# Redesigning an antibody against a DUF302 protein

Our target was a DUF302 domain-containing protein from Variovorax sp. WS11: MRAMRPFILGAAALLTACASTSTVRPVSGAKFETVCIERNADVYVEDLLPAIEDAFRRNGIATRVFDTSPAPCPYRVTYAASRRWDLKPFMSDARISLYHDRELVGEATYALPSGVFGGGGINPDKWRGASFKIDPILDKMLASLKSPG

We began with this antibody Fv: VH: DVQLQESGPSLVKPSQTLSLTCSVTGDSDPRDAYSWIRKFPGNRLEYMGYVSSSGNAYYNPSLKSRISITRDTSKNQYYLDLNSVTTEDTATYYCANMDTFYWGQGTLVTVSA VL: DIVLTQSPATLSVTPGNSVSLSCRASQSIYKYLHWYQQKSHESPRLLIKYATKLESGIPSRFSGSGSGTDFTLSINSVETEDFGMYFCQQDYDSSFTFGGGTKLEIK

This is the structural model for those sequences.
């Protein structure tokens, strides 16, 4: 059988080096109507928490933000993100994780390319706000909850 | 962990260009930005500027006509050039990682005839 | 141009007593204020980031408070190893300015 072509691997590497990357683990399990979001005081991207709330609410899921354990409901969201500088601040990466009790049931990650490509003028989205960066991946993560069934 | 080490001349004559290198070793993140800071005799700190992971630089306006901060991604090195120095540029020069807040050990540069 | 004004310039204290060091910004910098300690012949050491977050490995006798324009570094029960220079720095805008420093010295 024919080996994988090097050009396919090269194309994937070039796309990864020049564009943002994302991963999505779609939500598994039963439907739910409310999540509790754990405020992360170590995230210095000011518009991220509002963007997460808006994304869940747009997908028909109410949000409750809390500051101290235990979470006030069984579905818990955590998040992390990095603030970096390239002439002005930007969100370079984010991770949004959804738990049912202690089990990870969904996750979305976003990252800009690092090094030479991280702000090299080719990435038009670098300085876009948090909602622009995470709305597509949170919509994908939550898509299974919108299906009839 | 990340380690930063400044290197370059300890003595520079007036009107010359002061050139320093910051060598970064350890588990560095290529998305990080790097600053140059100096401490004058008398313990005053001055932020000189930075270079970002994309190579964009910010310069303190008081130095803007004389300063250049650049990087070499392949060597994980960051460079400071300060032109037309005077004795008032005598200071300890530090590089620092803007994202982890780690500083180098510093290198004393004396500008003297 | 954001100016950070530290006061007092020099603070003399007997070990065991508590002190507070002030940093005032010329405009609101929200929480984007960091505190450093620098002892003789050493590099600056981060104590507090983002006004209130104690850096890992820093003794709990150090604490930070404030937001906006007025910030305080507190040292509860000063130890002999705490003497040296203290600087605030902002990263709200790209100027990344430092305060003038406070020298903490033995009385």
């Amino acid at each position: 059988m024919r080996a994988m072509r090097p050009f396919i691997l090269g194309a994937a590497a070039l796309l990864t080096a020049c564009a943002s990357t994302s991963t999505v683990r779609p939500v598994s399990g039963a439907k739910f109507e409310t999540v509790c979001i754990e405020r992360n005081a170590d995230v210095y991207v000011e518009d991220l928490l509002p963007a997460i709330e808006d994304a869940f609410r747009r997908n028909g899921i109410a949000t409750r933000v809390f500051d101290t354990s235990p979470a006030p409901c069984p579905y818990r969201v955590t998040y992390a993100a990095s603030r970096r500088w390239d002439l002005k601040p930007f969100m370079s990466d984010a991770r949004i994780s959804l738990y049912h009790d202690r089990e990870l049931v969904g996750e979305a990650t976003y990252a800009l390319p690092s090094g030479v490509f991280g702000g090299g003028g080719i990435n038009p989205d670098k300085w876009r706000g948090a909602s622009f960066k995470i709305d597509p991946i949170l919509d994908k993560m939550l898509a299974s909850l919108k299906s009839p069934g | 962990d990340v380690q930063l080490q400044e290197s370059g001349p300890s003595l520079v004559k007036p009107s010359q260009t002061l050139s320093l290198t910051c060598s970064v070793t350890g588990d560095s993140d290529p998305r990080d930005a790097y600053s140059w800071i100096r401490k004058f005799p008398g313990n005053r700190l001055e932020y000189m500027g930075y270079v970002s992971s994309s190579g964009n630089a910010y310069y303190n306006p008081s130095l803007k006509s004389r300063i250049s901060i650049t990087r070499d991604t392949s060597k994980n090195q960051y460079y400071l050039d300060l032109n037309s120095v005077t004795t008032e540029d005598t200071a300890t020069y530090y590089c620092a990682n803007m994202d982890t807040f780690y500083w180098g050990q510093g290198t004393l540069v004396t500008v003297s005839a | 141009d954001i100016v950070l004004t530290q006061s007092p310039a020099t603070l003399s204290v007997t070990p065991g007593n508590s002190v507070s060091l002030s940093c005032r910004a010329s405009q609101s910098i929200y929480k984007y204020l960091h505190w450093y300690q620098q002892k003789s012949h050493e590099s600056p050491r981060l104590l507090i980031k983002y006004a209130t977050k104690l850096e890992s490995g820093i003794p709990s006798r150090f604490s930070g408070s404030g937001s906006g324009t007025d910030f305080t570094l507190s040292i509860n029960s000063v130890e002999t190893e705490d003497f040296g220079m203290y600087f605030c720095q902002q990263d709200y805008d790209s100027s990344f300015t430092f305060g003038g420093g406070t020298k903490l010295e033995i009385k």

HC and LC mark heavy- and light-chain residues, numbered sequentially along each chain; unmarked residues are the target's. Every structure and change in binding here was computed, and none was checked by measurement.

The site centred on a strand bearing Arg83, Arg84 and Trp85, followed by Asp86 and Leu87 in a loop. The heavy chain met Arg84 and Asp86, the light chain met Arg83, Tyr44 and Glu46, and both touched Trp85. Each trial started from the best design so far, which I'll call the template.

## 1. HC Ser52His and HC Asn56Met

The HC Ser52His, HC Asn56Met variant, modelled with the target, was seemingly a much weaker binder. Both original CDR-H2 residues had hydrogen-bonded to Asp86, with HC Asn56 also resting against Leu87. The variant found no reliable binding position, perhaps because bulkier side chains disrupted the small polar cradle around the carboxylate.

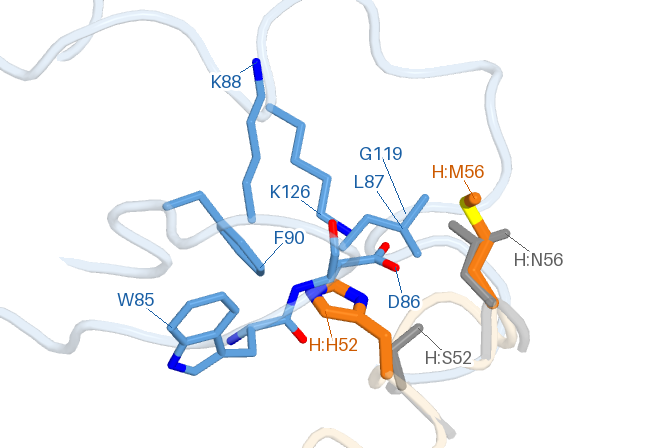
HC Ser52His and HC Asn56Met are overlaid on the earlier pose near Asp86 and Leu87, with old side chains gray, new ones orange and target residues blue. In every panel, a dashed line is a polar contact in that particular model; a bond that most other predictions lack is treated as absent in the text.

## 2. HC Met98Ile and LC Asp91Asn

We next modified the binder through HC Met98Ile and LC Asp91Asn, and its predicted affinity rose. In CDR-H3, isoleucine lay against Trp85 as methionine had. In CDR-L3, asparagine gave up a salt bridge to Arg83, kept the backbone hydrogen bond and touched Trp85. HC Tyr50 also reached Trp85, and the LC Tyr92 backbone bonded to Arg83. A snugger fit around the tryptophan may have outweighed the lost charge pair. Neither mutation was tested alone, and both entered the template.

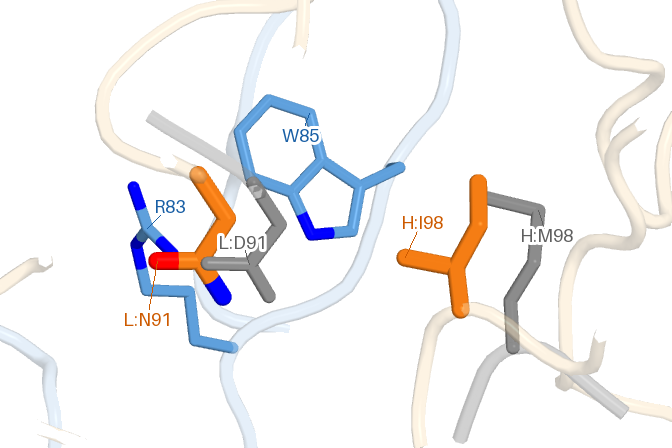
HC Met98Ile and LC Asp91Asn are shown with Arg83 and Trp85.

## 3. HC Asp29Val and HC Asp99Glu

HC Asp29Val with HC Asp99Glu: likely a far poorer binder than the template. Both aspartates had formed salt bridges with Arg84. Glutamate preserved its bridge, but valine made no lasting contact, and nearby HC Arg31 lost touch with Arg84 and the target's Asp93. I suspect that removing a negative charge unsettled CDR-H1, although the longer glutamate may also have hurt.

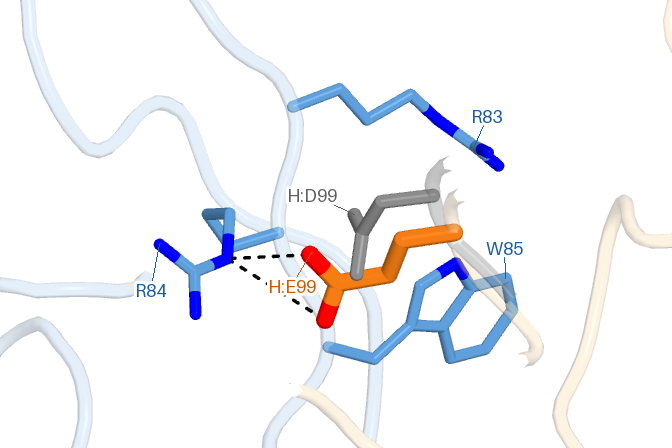
HC Asp99Glu is shown beside Arg83, Arg84 and Trp85.

## 4. LC Tyr32Phe

In the model, the LC Tyr32Phe variant seemed no different as a binder, so the template stood. Removing this CDR-L1 hydroxyl cost hydrogen bonds to Glu46 and the Tyr44 backbone, while the ring still lay against Glu46 and Arg83. Those bonds apparently added little, as can happen when water is an equally good partner.

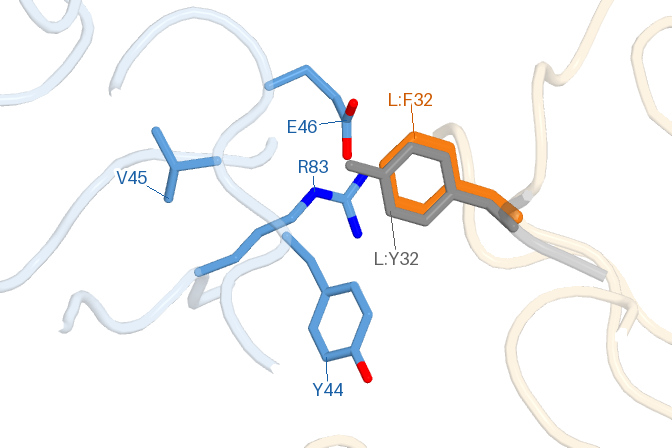
LC Tyr32Phe is shown with Tyr44, Glu46 and Arg83.

## 5. LC Asn91Trp and LC Ser94Trp

With LC Asn91Trp and LC Ser94Trp, predicted affinity fell. The new rings touched Trp85 and Leu87, respectively, but the original residues' hydrogen bonds to Arg83 and the Leu87 backbone disappeared. So did the LC Tyr92 bond to Arg83 and the HC Asp99 salt bridge to Arg84. The added bulk probably pushed polar partners out of alignment.

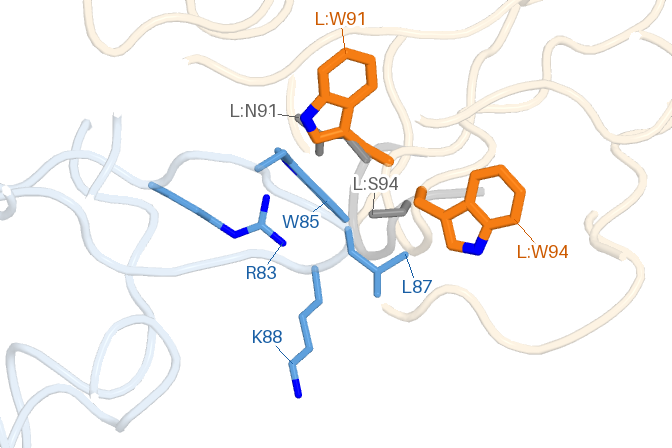
LC Asn91Trp and LC Ser94Trp are shown with Arg83, Trp85 and Leu87.

## 6. HC Tyr58His and LC Tyr32Ile

HC Tyr58His with LC Tyr32Ile: likely on par with the template, which we kept. HC position 58 only grazed Leu87 with either ring. Isoleucine exchanged the tyrosine's hydrogen bonds and packing for contact with Tyr44, while LC Tyr30 settled against Tyr44 and Glu46. The neighbour may have compensated for what was lost.

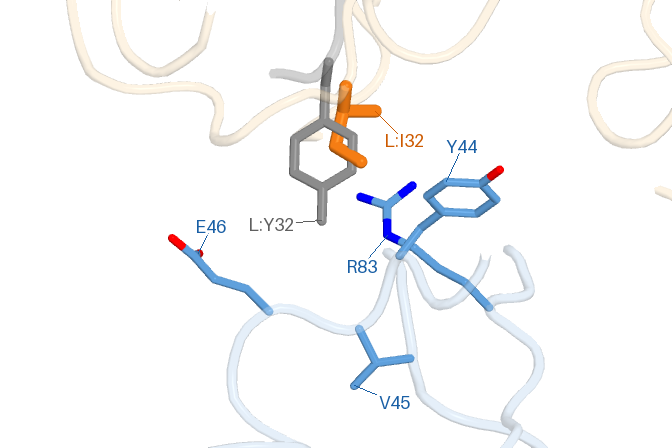
LC Tyr32Ile is shown with Tyr44, Glu46 and Arg83.

## 7. HC Asp29Arg and LC Ser94Ala

The modelled HC Asp29Arg, LC Ser94Ala variant appeared to bind much more weakly, and its placement was uncertain. Arginine put a positive charge where aspartate had paired with Arg84, and alanine lacked serine's hydroxyl for bonding to the Leu87 backbone. Repulsion was a plausible cause, but we could not separate the two effects.

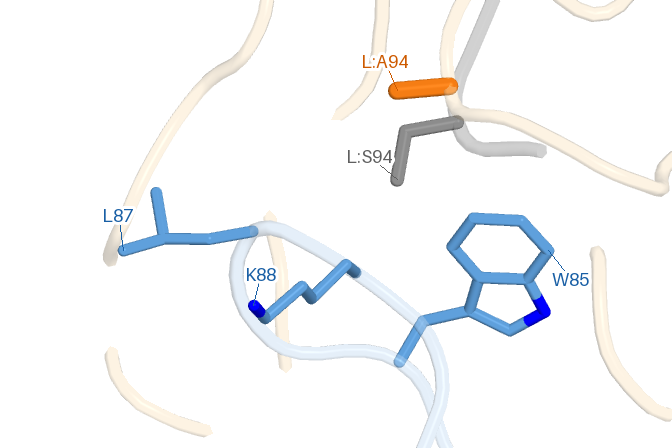
LC Ser94Ala is shown near Trp85, Leu87 and Lys88.

## 8. HC Pro30Leu and HC Ile98Tyr

After HC Pro30Leu and HC Ile98Tyr, computed affinity dropped sharply, and no dependable complex emerged. The proline had made no persistent contact in this template, but may have held CDR-H1 in shape. The isoleucine had fitted against Trp85, where tyrosine may have been too large.

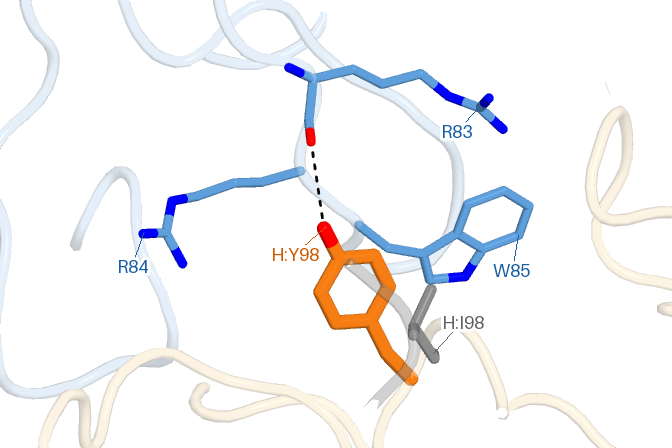
HC Ile98Tyr is shown beside Arg83, Arg84 and Trp85.

## 9. LC Tyr30His

LC Tyr30His: likely a better binder than the template. Tyrosine had no consistent partner on the target, whereas histidine lay against Glu46 and hydrogen-bonded to it. The shorter ring presumably placed a donor where the carboxylate could reach it. We carried this mutation forward.

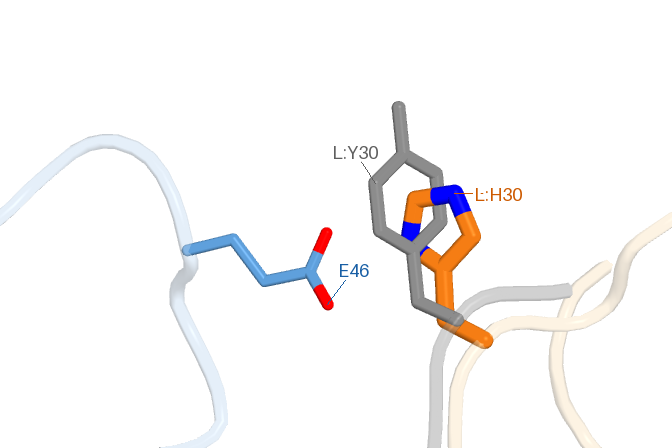
LC Tyr30His is shown with Glu46.

## 10. HC Asp32Lys and HC Asp99Asn

The HC Asp32Lys, HC Asp99Asn variant was, in the model, seemingly a far weaker binder. Both aspartates had formed salt bridges with Arg84; now one charge was reversed and the other neutralized. The variant could not be placed with confidence, consistent with Arg84 needing acidic partners.

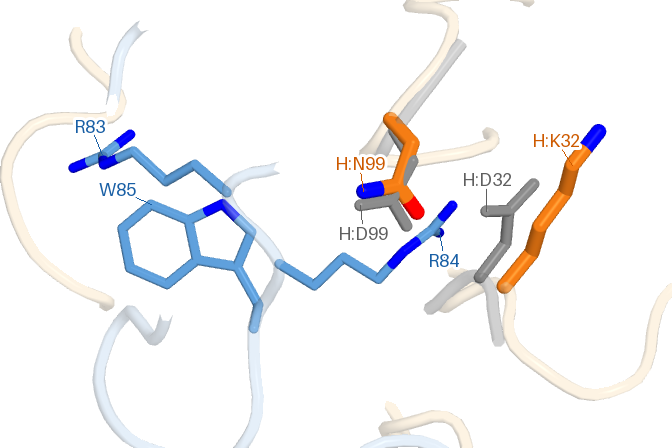
HC Asp32Lys and HC Asp99Asn are overlaid on the earlier pose near Arg83, Arg84 and Trp85.

## 11. LC Asp93Thr

We changed the binder through LC Asp93Thr, and its predicted affinity fell steeply. Both side chains merely brushed Trp85, and LC Asn91 gained packing against that ring. The contacts did not explain so large a loss.

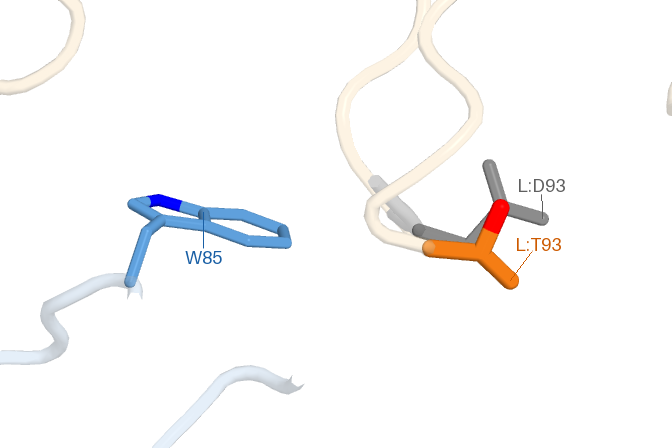
LC Asp93Thr is shown with Trp85.

## 12. HC Arg31Phe

HC Arg31Phe: likely about equal to the template, and not adopted here. Arginine had touched Ser114 and formed a salt bridge with the target's Asp93, but sat close to the like charge of Arg84. Phenylalanine nestled among Arg84, Phe90, Ser92, Leu112, Ser114, Gly119 and Gly120, and HC Ser53 gained a hydrogen bond to the Gly119 backbone. Broader packing and less repulsion may simply have balanced the lost bridge.

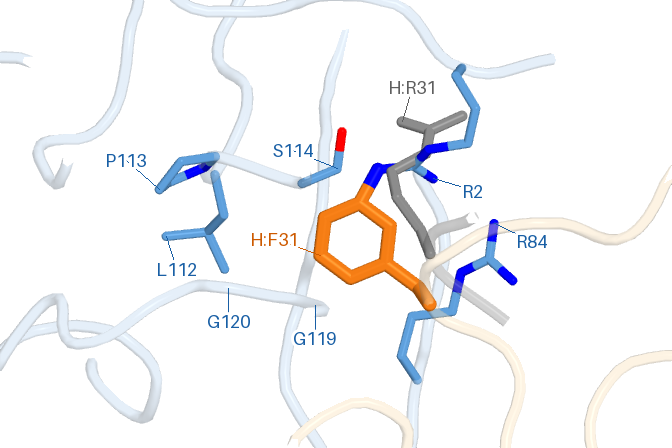
HC Arg31Phe is shown with Arg84, Leu112, Ser114, Gly119 and Gly120.

## 13. HC Arg31Phe and LC Tyr32Phe

Modelled with the target, the HC Arg31Phe, LC Tyr32Phe variant seemed a stronger binder. HC Phe31 filled much the same pocket as before, and LC Phe32 kept its packing on Glu46 and Arg83 without tyrosine's hydrogen bonds. Each mutation alone had looked neutral, though LC Tyr32Phe had been tried before LC His30 arrived. Perhaps small gains added up, or histidine's bond to Glu46 made the hydroxyl redundant. Both mutations joined the template.

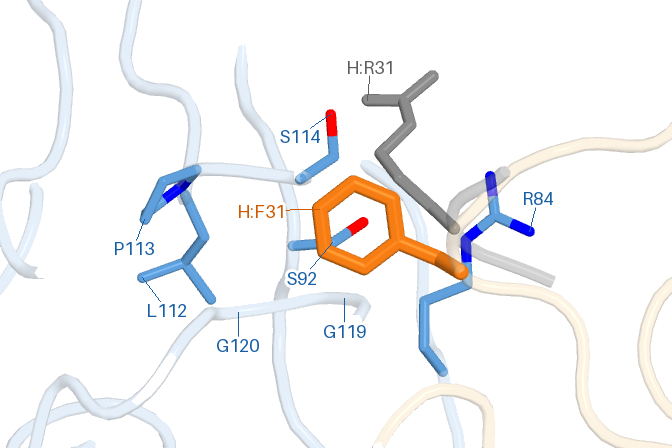
HC Arg31Phe is shown with Arg84, Ser92, Leu112, Ser114 and Gly119.

## 14. LC His30Tyr and LC Phe32Tyr

With LC His30Tyr and LC Phe32Tyr, predicted affinity declined. LC Tyr32 regained its hydrogen bonds to Glu46 and the Tyr44 backbone, but LC position 30 lost its hold on Glu46. This suggested that the carboxylate was better served by the histidine.

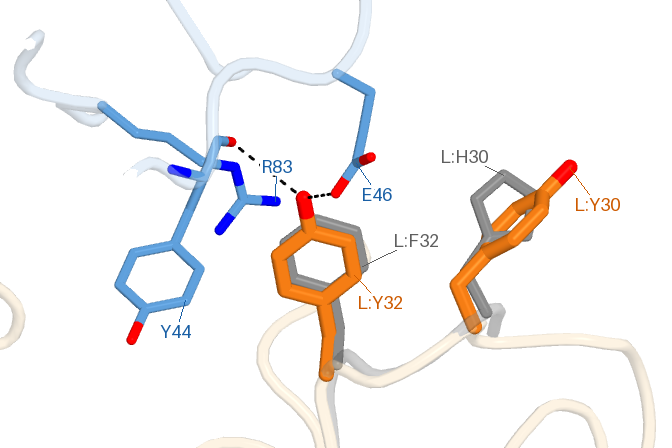
LC His30Tyr and LC Phe32Tyr are shown with Tyr44, Glu46 and Arg83.

## 15. LC Tyr50Val and LC Asp93Trp

LC Tyr50Val with LC Asp93Trp: likely a much poorer binder than the template, with no trustworthy modelled complex. The CDR-L2 tyrosine had rested against Tyr44, which valine might not reach. The aspartate had only skimmed Trp85, but trial 11 had shown it to be sensitive, so either mutation could have been responsible.

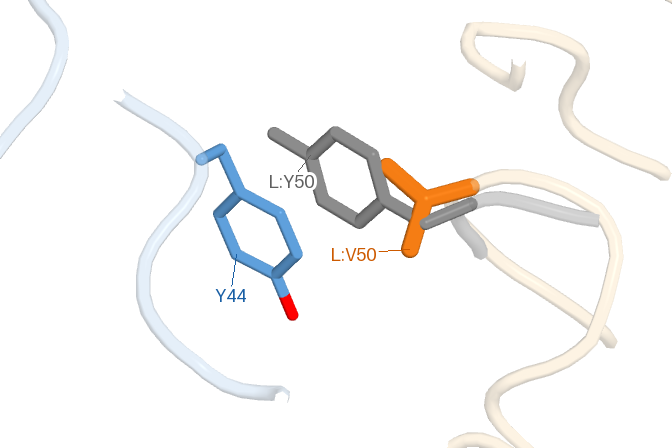
LC Tyr50Val is overlaid on the earlier pose beside Tyr44.

## What the target wanted

The best design came from trial 13, with HC Arg31Phe, HC Met98Ile, LC Tyr30His, LC Tyr32Phe and LC Asp91Asn. Its interface was confidently modelled, and it was predicted to bind far better than the start.

Its sequence was: VH: DVQLQESGPSLVKPSQTLSLTCSVTGDSDPFDAYSWIRKFPGNRLEYMGYVSSSGNAYYNPSLKSRISITRDTSKNQYYLDLNSVTTEDTATYYCANIDTFYWGQGTLVTVSA VL: DIVLTQSPATLSVTPGNSVSLSCRASQSIHKFLHWYQQKSHESPRLLIKYATKLESGIPSRFSGSGSGTDFTLSINSVETEDFGMYFCQQNYDSSFTFGGGTKLEIK

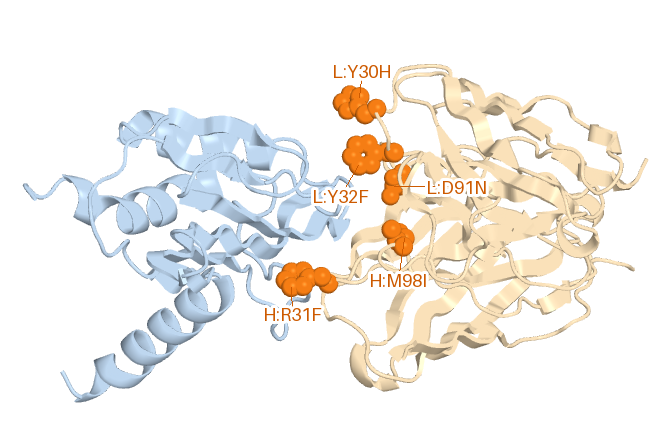
The final complex is shown with the target pale blue, the binder pale orange and the mutated side chains as orange spheres.

The predictions favored acidic side chains at HC 29, 32 and 99 around Arg84, and small polar ones at HC 52, 54 and 56 around Asp86. Against Trp85, they favored a compact hydrophobic residue at HC 98, alongside HC Tyr50 and LC Phe96. Arg83 was held through backbone hydrogen bonds from LC Asn91 and LC Tyr92, and Leu87 through HC Tyr50 and LC Ser94.

At the edges, they favored histidine at LC 30 for Glu46 and phenylalanines at HC 31 and LC 32 together, with LC Tyr50 retained against Tyr44.

They disfavored removing or reversing the negative charges around Arg84, crowding Asp86 or Trp85, and replacing LC Asp93, however little it touched the target. Because many of those mutations came in pairs, the evidence was firmer for regions than for single residues.